The target was a helix-turn-helix transcriptional regulator from an unclassified Paenibacillus.

Target sequence, possibly one domain of the protein: MMGISEQVRPIIDSKGLNPSELAHLIGCSPQYMHNLLNGSRRWNETTLNKICDALDLEFRVLPKIKERN

Starting nanobody, numbered sequentially along the chain: QVQLVESGGGLVQPGGSLRLSCAASGSISRFSLAGWYRQAPGKQRELVAHILNPRYRNYADSVKGRFTISRDNAKNTVYLQMNSLKPEDTAVYYCNERRTPSGSGVSFDGAVVDSWGQGTQVTVSS

Co-folded model of the target and the binder:
Amino acid sequence: MMGISEQVRPIIDSKGLNPSELAHLIGCSPQYMHNLLNGSRRWNETTLNKICDALDLEFRVLPKIKERN
Amino acid sequence: QVQLVESGGGLVQPGGSLRLSCAASGSISRFSLAGWYRQAPGKQRELVAHILNPRYRNYADSVKGRFTISRDNAKNTVYLQMNSLKPEDTAVYYCNERRTPSGSGVSFDGAVVDSWGQGTQVTVSS
Repeated sequence: MMGISEQVRPIIDSKGLNPSELAHLIGCSPQYMHNLLNGSRRWNETTLNKICDALDLEFRVLPKIKERN
Repeated sequence: QVQLVESGGGLVQPGGSLRLSCAASGSISRFSLAGWYRQAPGKQRELVAHILNPRYRNYADSVKGRFTISRDNAKNTVYLQMNSLKPEDTAVYYCNERRTPSGSGVSFDGAVVDSWGQGTQVTVSS
């Protein structure tokens, strides 16, 4: 499974946003957003919740699924 | 494909108010990001306000507390309420909308559509 940044970046692009615009909309600096998205800064729960709320996304932790024939 | 038509501009005295409207044509009702920009003579175009949804709005520092962006999805219309207008607010105001095609969260052959209106003049002068 890809990390948070790798999953969120394509979704931001697909909604027609750039990172600076999203940063301003959720109330953080563009530099902070860029650092989250490039992996140089860890995500915190508050910022992740804002991103998901803004992009109409849901963050989930799911059990692994065993596949059988 | 999407046409944006601004209205509501005009001449107003300092301290006055105007409400700009941006009506979108087309059957696609999904908005990803809508906004207002302005350009005064001899200056670069600048962001005035963005709206993603009612909880996520952004304003240029120069207009915070005086301007309010909103949208009415039933009318496919974005508004800019401008109060306490100043001569510095004189500009052509443009609406902008970026949306993705329906049916996915990822851009394909229906890449993000970036649409602009033709602009509406706002003049604040005594």

All structures here were computed rather than measured, and every statement about binding is a prediction drawn from a modeled interface.

## N58Y and F108V

The first variant combined N58Y in CDR2 with F108V in CDR3. It was predicted to bind better and became the best design so far. The binder's Asn58 had rested against target His24 and Leu25, whereas Tyr58 touched only His24, perhaps offering that ring a broader surface. Nearby, binder Tyr56 gained a hydrogen bond to the backbone of target Lys50. Val108 only grazed target Pro10, though its share of the gain could not be separated out.

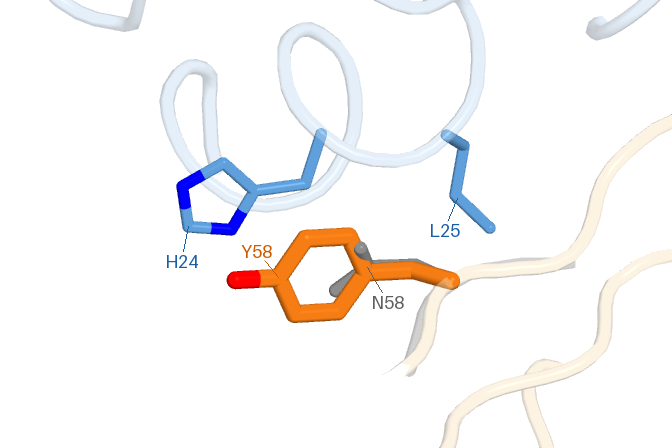
N58Y beside target His24 and Leu25, with the old side chain in gray, the new one in orange and target residues in blue. Only one of the repeated predictions is pictured each time, with dashes for its possible hydrogen bonds; the text follows the consensus of the predictions, so the two can differ.

## T100Q, G105S and V106G

Three CDR3 changes, T100Q, G105S and V106G, were together predicted to boost binding and were kept. Binder Thr100 had leaned on target Lys15, while the longer Gln100 hydrogen-bonded to the backbone of Ser14. Binder Val112 picked up contact with Lys15. Positions 105 and 106 had no lasting contact before or after, but might have affected the loop's shape.

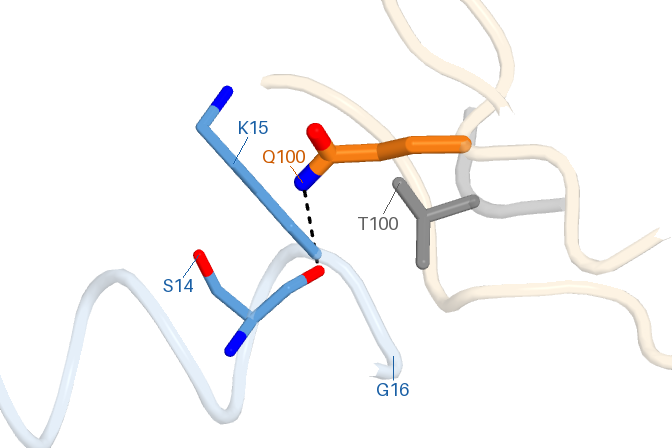
T100Q near target Ser14, Lys15 and Gly16.

## Y56W, S104G and S107G

With Y56W in CDR2 and S104G and S107G in CDR3, the nanobody was predicted to bind worse, so the changes were dropped. Like the tyrosine, Trp56 lay against target Leu25, Ile26, Asp53 and Ala54 and hydrogen-bonded to Asp53. It also pressed against Lys50. Neither CDR3 position held on to the target in either form. The contacts did not explain the decline, though extra glycines may have loosened the loop.

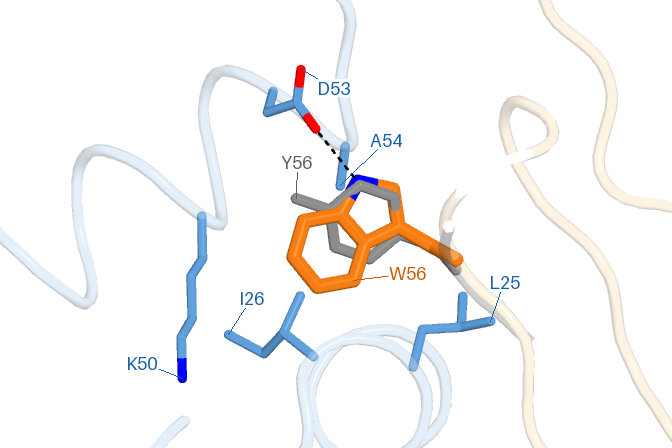
Y56W among target Leu25, Ile26, Lys50, Asp53 and Ala54.

## Y56W and V113Y

Pairing Y56W with V113Y in CDR3 gave a variant predicted to bind far more weakly, and it was set aside. Trp56 made the same contacts as before, and position 113 stayed off the target. Elsewhere the fit shifted: binder Phe31 lost target Leu55 and Val112 lost Lys15, while binder Leu33 gained Glu21 and Leu52 gained Leu17. Two declines with tryptophan suggested that tyrosine suited position 56 better, although Y56W was never tested alone.

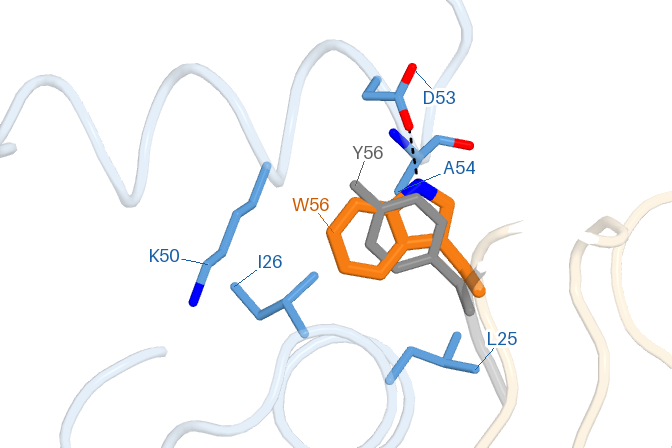
Y56W with target Leu25, Ile26, Lys50, Asp53 and Ala54 around it.

## F31W, H50Y and Y58F

F31W in CDR1, with H50Y and Y58F in CDR2, was predicted to diminish binding and was not kept. Trp31 retained the phenylalanine's contacts with target Lys15, Leu17 and Leu55 and added a hydrogen bond to the Ala54 backbone. Tyr50 touched target Glu21, as histidine had, and also reached Leu25 and hydrogen-bonded to His24. Phe58 stayed against His24. The larger rings may have nudged binder Leu33, which traded target Leu17 for Leu25, but added contacts did not mean a better prediction.

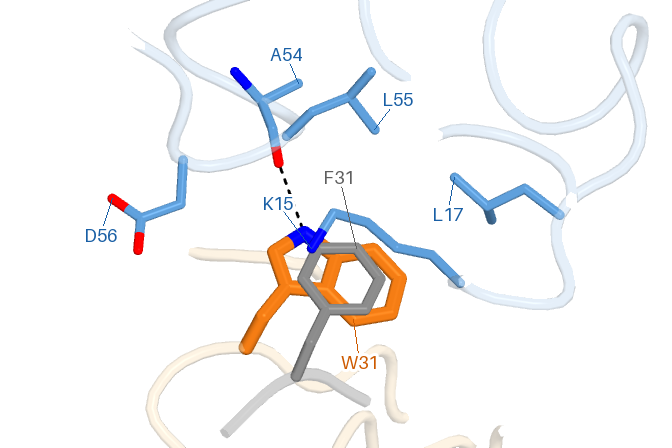
F31W near target Lys15, Leu17, Ala54, Leu55 and Asp56.

## R55W and R98K

The variant carrying R55W in CDR2 and R98K in CDR3 was predicted to bind far worse and was discarded. Binder Arg55 had formed a salt bridge with target Asp53. Arg98 had formed another with Glu21 while hydrogen-bonding to the Gly16 backbone. The new complex could not be modeled reliably. Tryptophan cannot supply a positive charge, and lysine has fewer hydrogen-bond donors than arginine, so either change could have mattered.

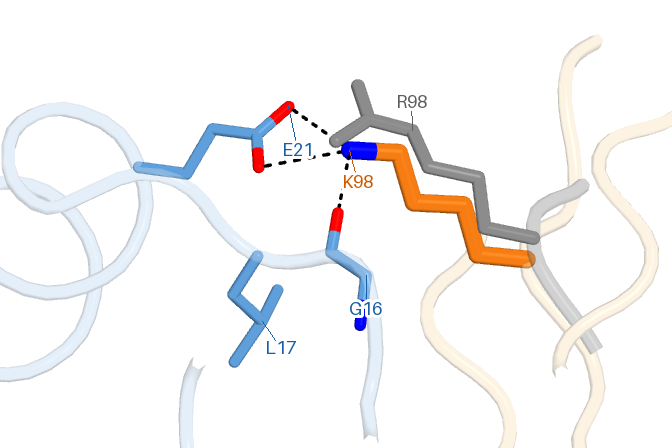
R98K beside target Gly16, Leu17 and Glu21.

## S32L and R57T

S32L in CDR1 and R57T in CDR2 were predicted to be harmless but no help, leaving the best design so far unchanged. Leu32 reached target Lys15, which serine had not, but neighboring binder Phe31 lost Lys15, Leu17 and Leu55. Gain and loss may have canceled. Position 57 remained peripheral, with arginine brushing target Leu25 and threonine brushing His24 and Leu25.

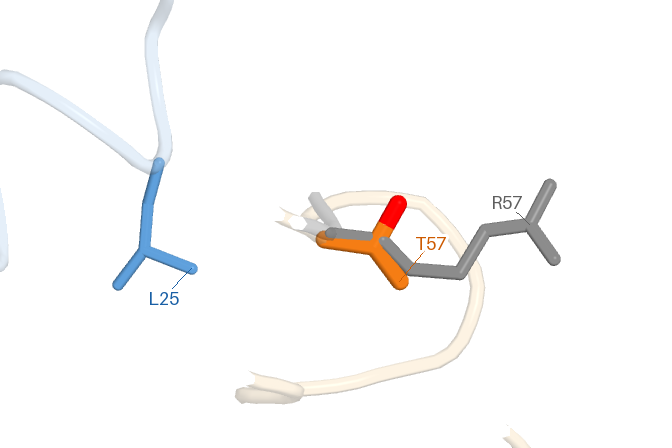
R57T near target Leu25.

## F31P and S32L

When S32L came with F31P instead, the nanobody was predicted to bind more tightly, and this became the best design so far. Pro31 gave up the phenylalanine's contacts, while Leu32 settled against target Lys15, whose long hydrocarbon stem can suit a leucine. Binder Leu33 now touched target Glu21 and Leu25 as well as Leu17. In CDR3, Gln100 lost its hydrogen bond to Ser14 and Val112 lost Lys15. Since S32L had brought no gain alongside R57T, proline may have helped by shaping CDR1 to present both leucines.

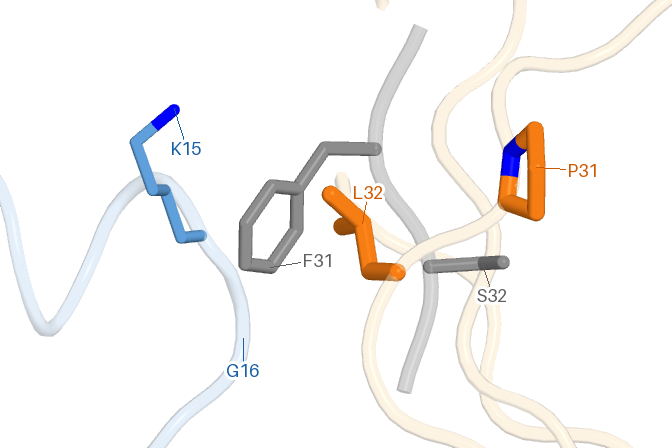
F31P and S32L near target Lys15 and Gly16, with the old binder laid onto the new pose.

## L33M and Y58T

Next came L33M in CDR1 and Y58T in CDR2, a pair predicted to be harmful and not carried forward. Met33 touched the same target residues as leucine: Leu17, Glu21 and Leu25. Thr58 kept contact with His24 and added hydrogen bonds to the backbone of His24 and Leu25. The contacts alone did not account for the result, but methionine's flexibility or the loss of the tyrosine ring may have outweighed the new bonds.

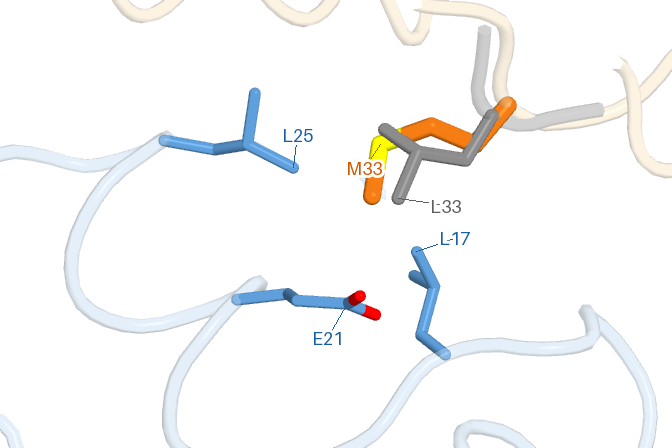
L33M against target Leu17, Glu21 and Leu25.

## L33I and Y56M

L33I in CDR1 plus Y56M in CDR2 was predicted to diminish binding sharply, and both were dropped. Ile33 kept target Leu17 and Glu21 but lost Leu25. Met56 touched Lys50, Asp53 and Ala54, but lost the tyrosine's contacts with Leu25 and Ile26 and its hydrogen bonds to Asp53 and the Lys50 backbone. Both changes thus retreated from Leu25, plausibly weakening the hydrophobic center of the interface.

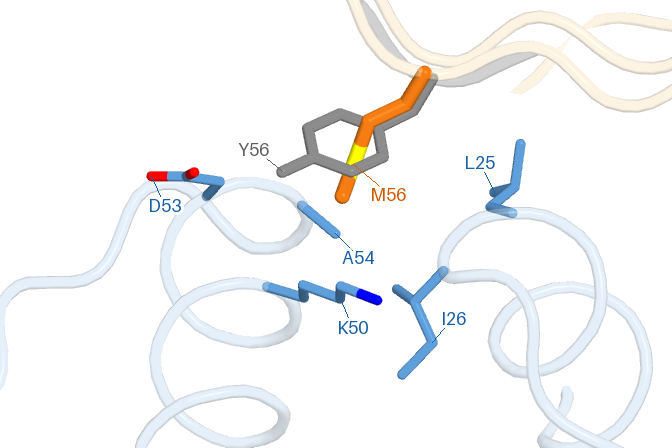
Y56M among target Leu25, Ile26, Lys50, Asp53 and Ala54.

## R57L and V112N

A variant with R57L in CDR2 and V112N in CDR3 was predicted to bind much worse and was left behind. Leu57 only skimmed target His24 and Leu25, much as arginine had skimmed Leu25. Asn112 sat against Gly16, as valine had. So little contact change did not explain so large a drop, although placing a polar amide there without a hydrogen-bond partner could have been costly.

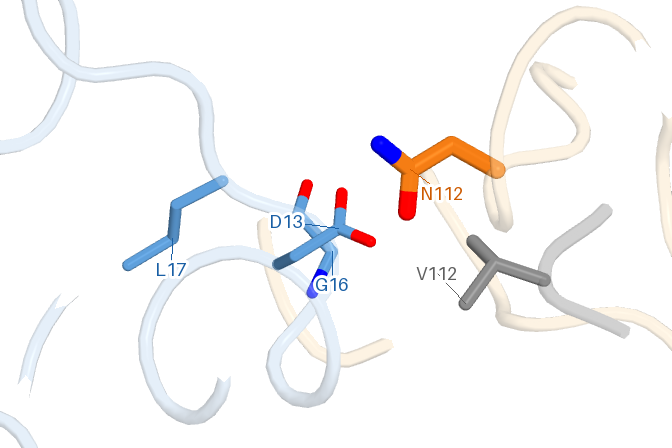
V112N near target Asp13, Gly16 and Leu17, with the old binder laid onto the new pose.

## Y58N and Q100F

Combining Y58N in CDR2 with Q100F in CDR3 was predicted to be very harmful, so neither was retained. Binder Tyr58 had rested on target His24, and Gln100 had been only lightly touching Ser14. No dependable placement emerged for the variant. Asn58 had been compatible with the starting complex, which cast some suspicion on the bulky Phe100, though the surrounding sequence had changed since then.

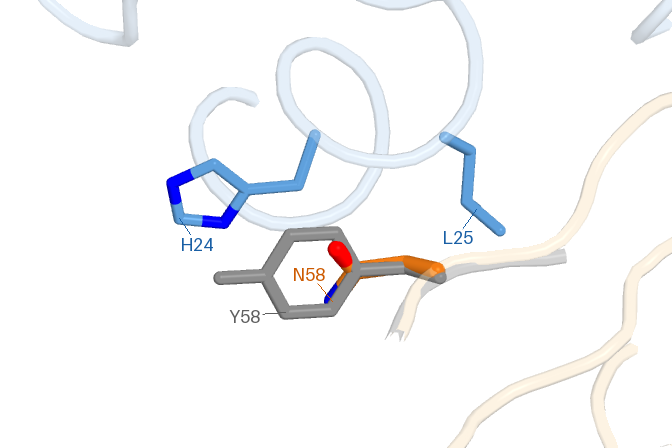
Y58N beside target His24 and Leu25.

## L33P and R98A

With L33P in CDR1 and R98A in CDR3, the design was predicted to bind far more weakly and was dropped. Its position on the target was uncertain. Proline constrains the backbone and lacks the reach that let binder Leu33 span target Leu17, Glu21 and Leu25. Alanine can replace neither Arg98's salt bridge to Glu21 nor its side-chain bonding to the Gly16 backbone.

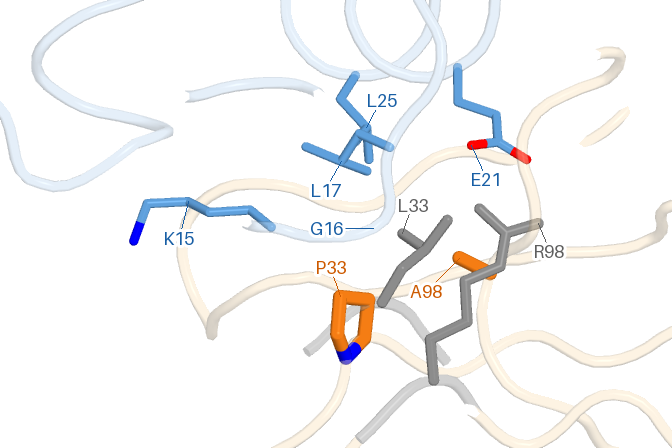
L33P and R98A near target Lys15, Gly16, Leu17, Glu21 and Leu25, with the variant laid onto the earlier design's pose.

## L33V and N53G

L33V in CDR1 and N53G in CDR2 were also predicted to bind far worse as a pair, and were not adopted. Again the modeled placement was unreliable. Valine may have been too short to cover leucine's patch of target Leu17, Glu21 and Leu25. Binder Asn53 had only grazed target Ala54, but glycine there could have made CDR2 floppier.

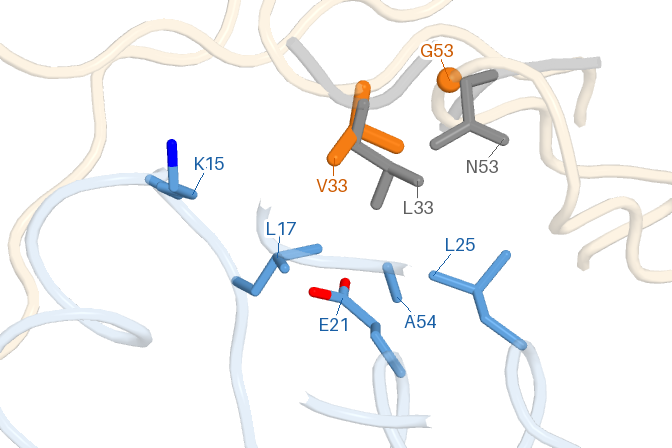
L33V and N53G near target Lys15, Leu17, Glu21, Leu25 and Ala54, with the variant laid onto the earlier design's pose.

## N53F and Y56T

Two CDR2 changes, N53F and Y56T, were predicted to diminish binding greatly and were discarded. The variant had no trustworthy arrangement on the target. Threonine keeps a hydroxyl but is probably too short to reproduce Tyr56's hydrogen bonds or cover target Leu25 and Ile26. Phe53 also put a large ring where asparagine had just brushed target Ala54.

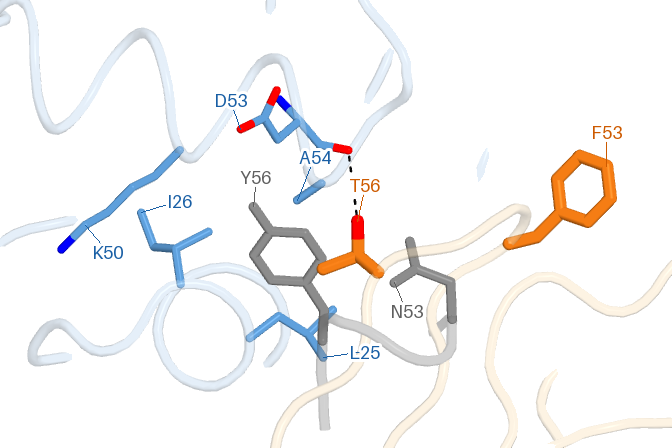
Y56T and N53F near target Leu25, Ile26, Lys50, Asp53 and Ala54.

## L32F and R98K

The variant with L32F in CDR1 and R98K in CDR3 was predicted to bind much more weakly and was not kept. Phe32 still touched target Lys15, and Lys98 preserved both the Glu21 salt bridge and the Gly16 backbone bond. Binder Gln100 regained its bond to Ser14, but Leu33 lost target Leu25. The larger Phe32 may have disturbed its neighbor, or lysine may have made the same bonds less well than arginine.

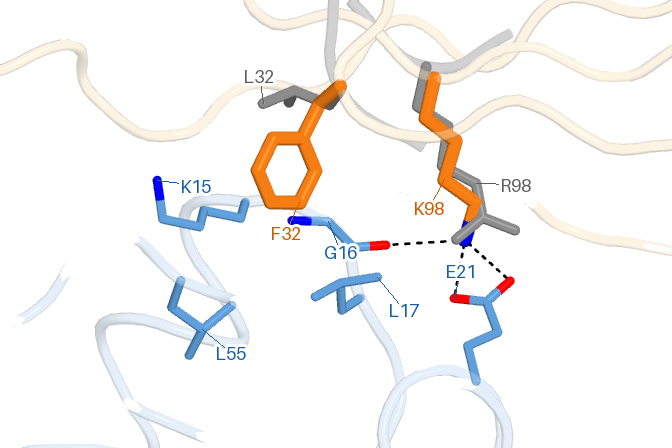
R98K and L32F near target Lys15, Gly16, Leu17, Glu21 and Leu55.

## What this target wants

The best design overall came from the F31P and S32L variant, which also carried N58Y, T100Q, G105S, V106G and F108V. It was predicted to bind far better than the starting nanobody, with moderate confidence in the modeled interface.

Final sequence: QVQLVESGGGLVQPGGSLRLSCAASGSISRPLLAGWYRQAPGKQRELVAHILNPRYRYYADSVKGRFTISRDNAKNTVYLQMNSLKPEDTAVYYCNERRQPSGSSGSVDGAVVDSWGQGTQVTVSS

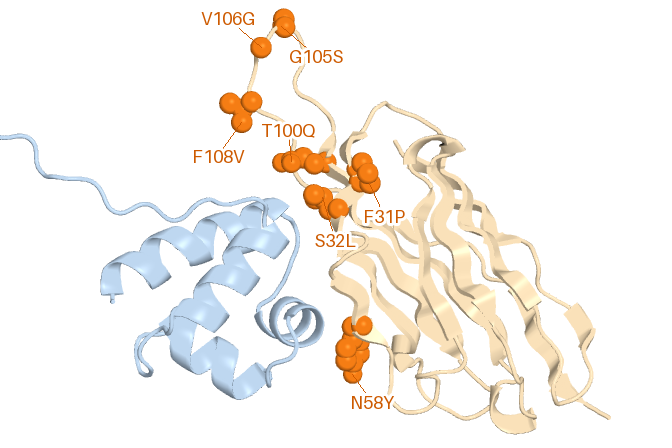
The final complex, with the target in pale blue, the binder in pale orange and side chains that differ from the start as orange spheres.

The predictions favored hydrophobic coverage of target Leu17, Leu25, Ile26 and Ala54, supplied by binder Leu33, Leu52 and Tyr56. Tyrosine suited position 56, apparently by combining a ring with hydrogen bonds to Asp53 and the Lys50 backbone. They also favored arginines at binder positions 55 and 98, opposite the acidic Asp53 and Glu21. Around the edges, the preferred design placed Leu32, preceded by Pro31, against target Lys15, His50 against Glu21, Tyr58 against His24 and a small nonpolar Val112 against Gly16.

The predictions argued against replacing binder Leu33, Tyr56 or Arg98, even with similar residues, and against trading a compact fit for bulkier rings just to add contacts. Because every variant carried several changes, these preferences remained inferences about individual positions.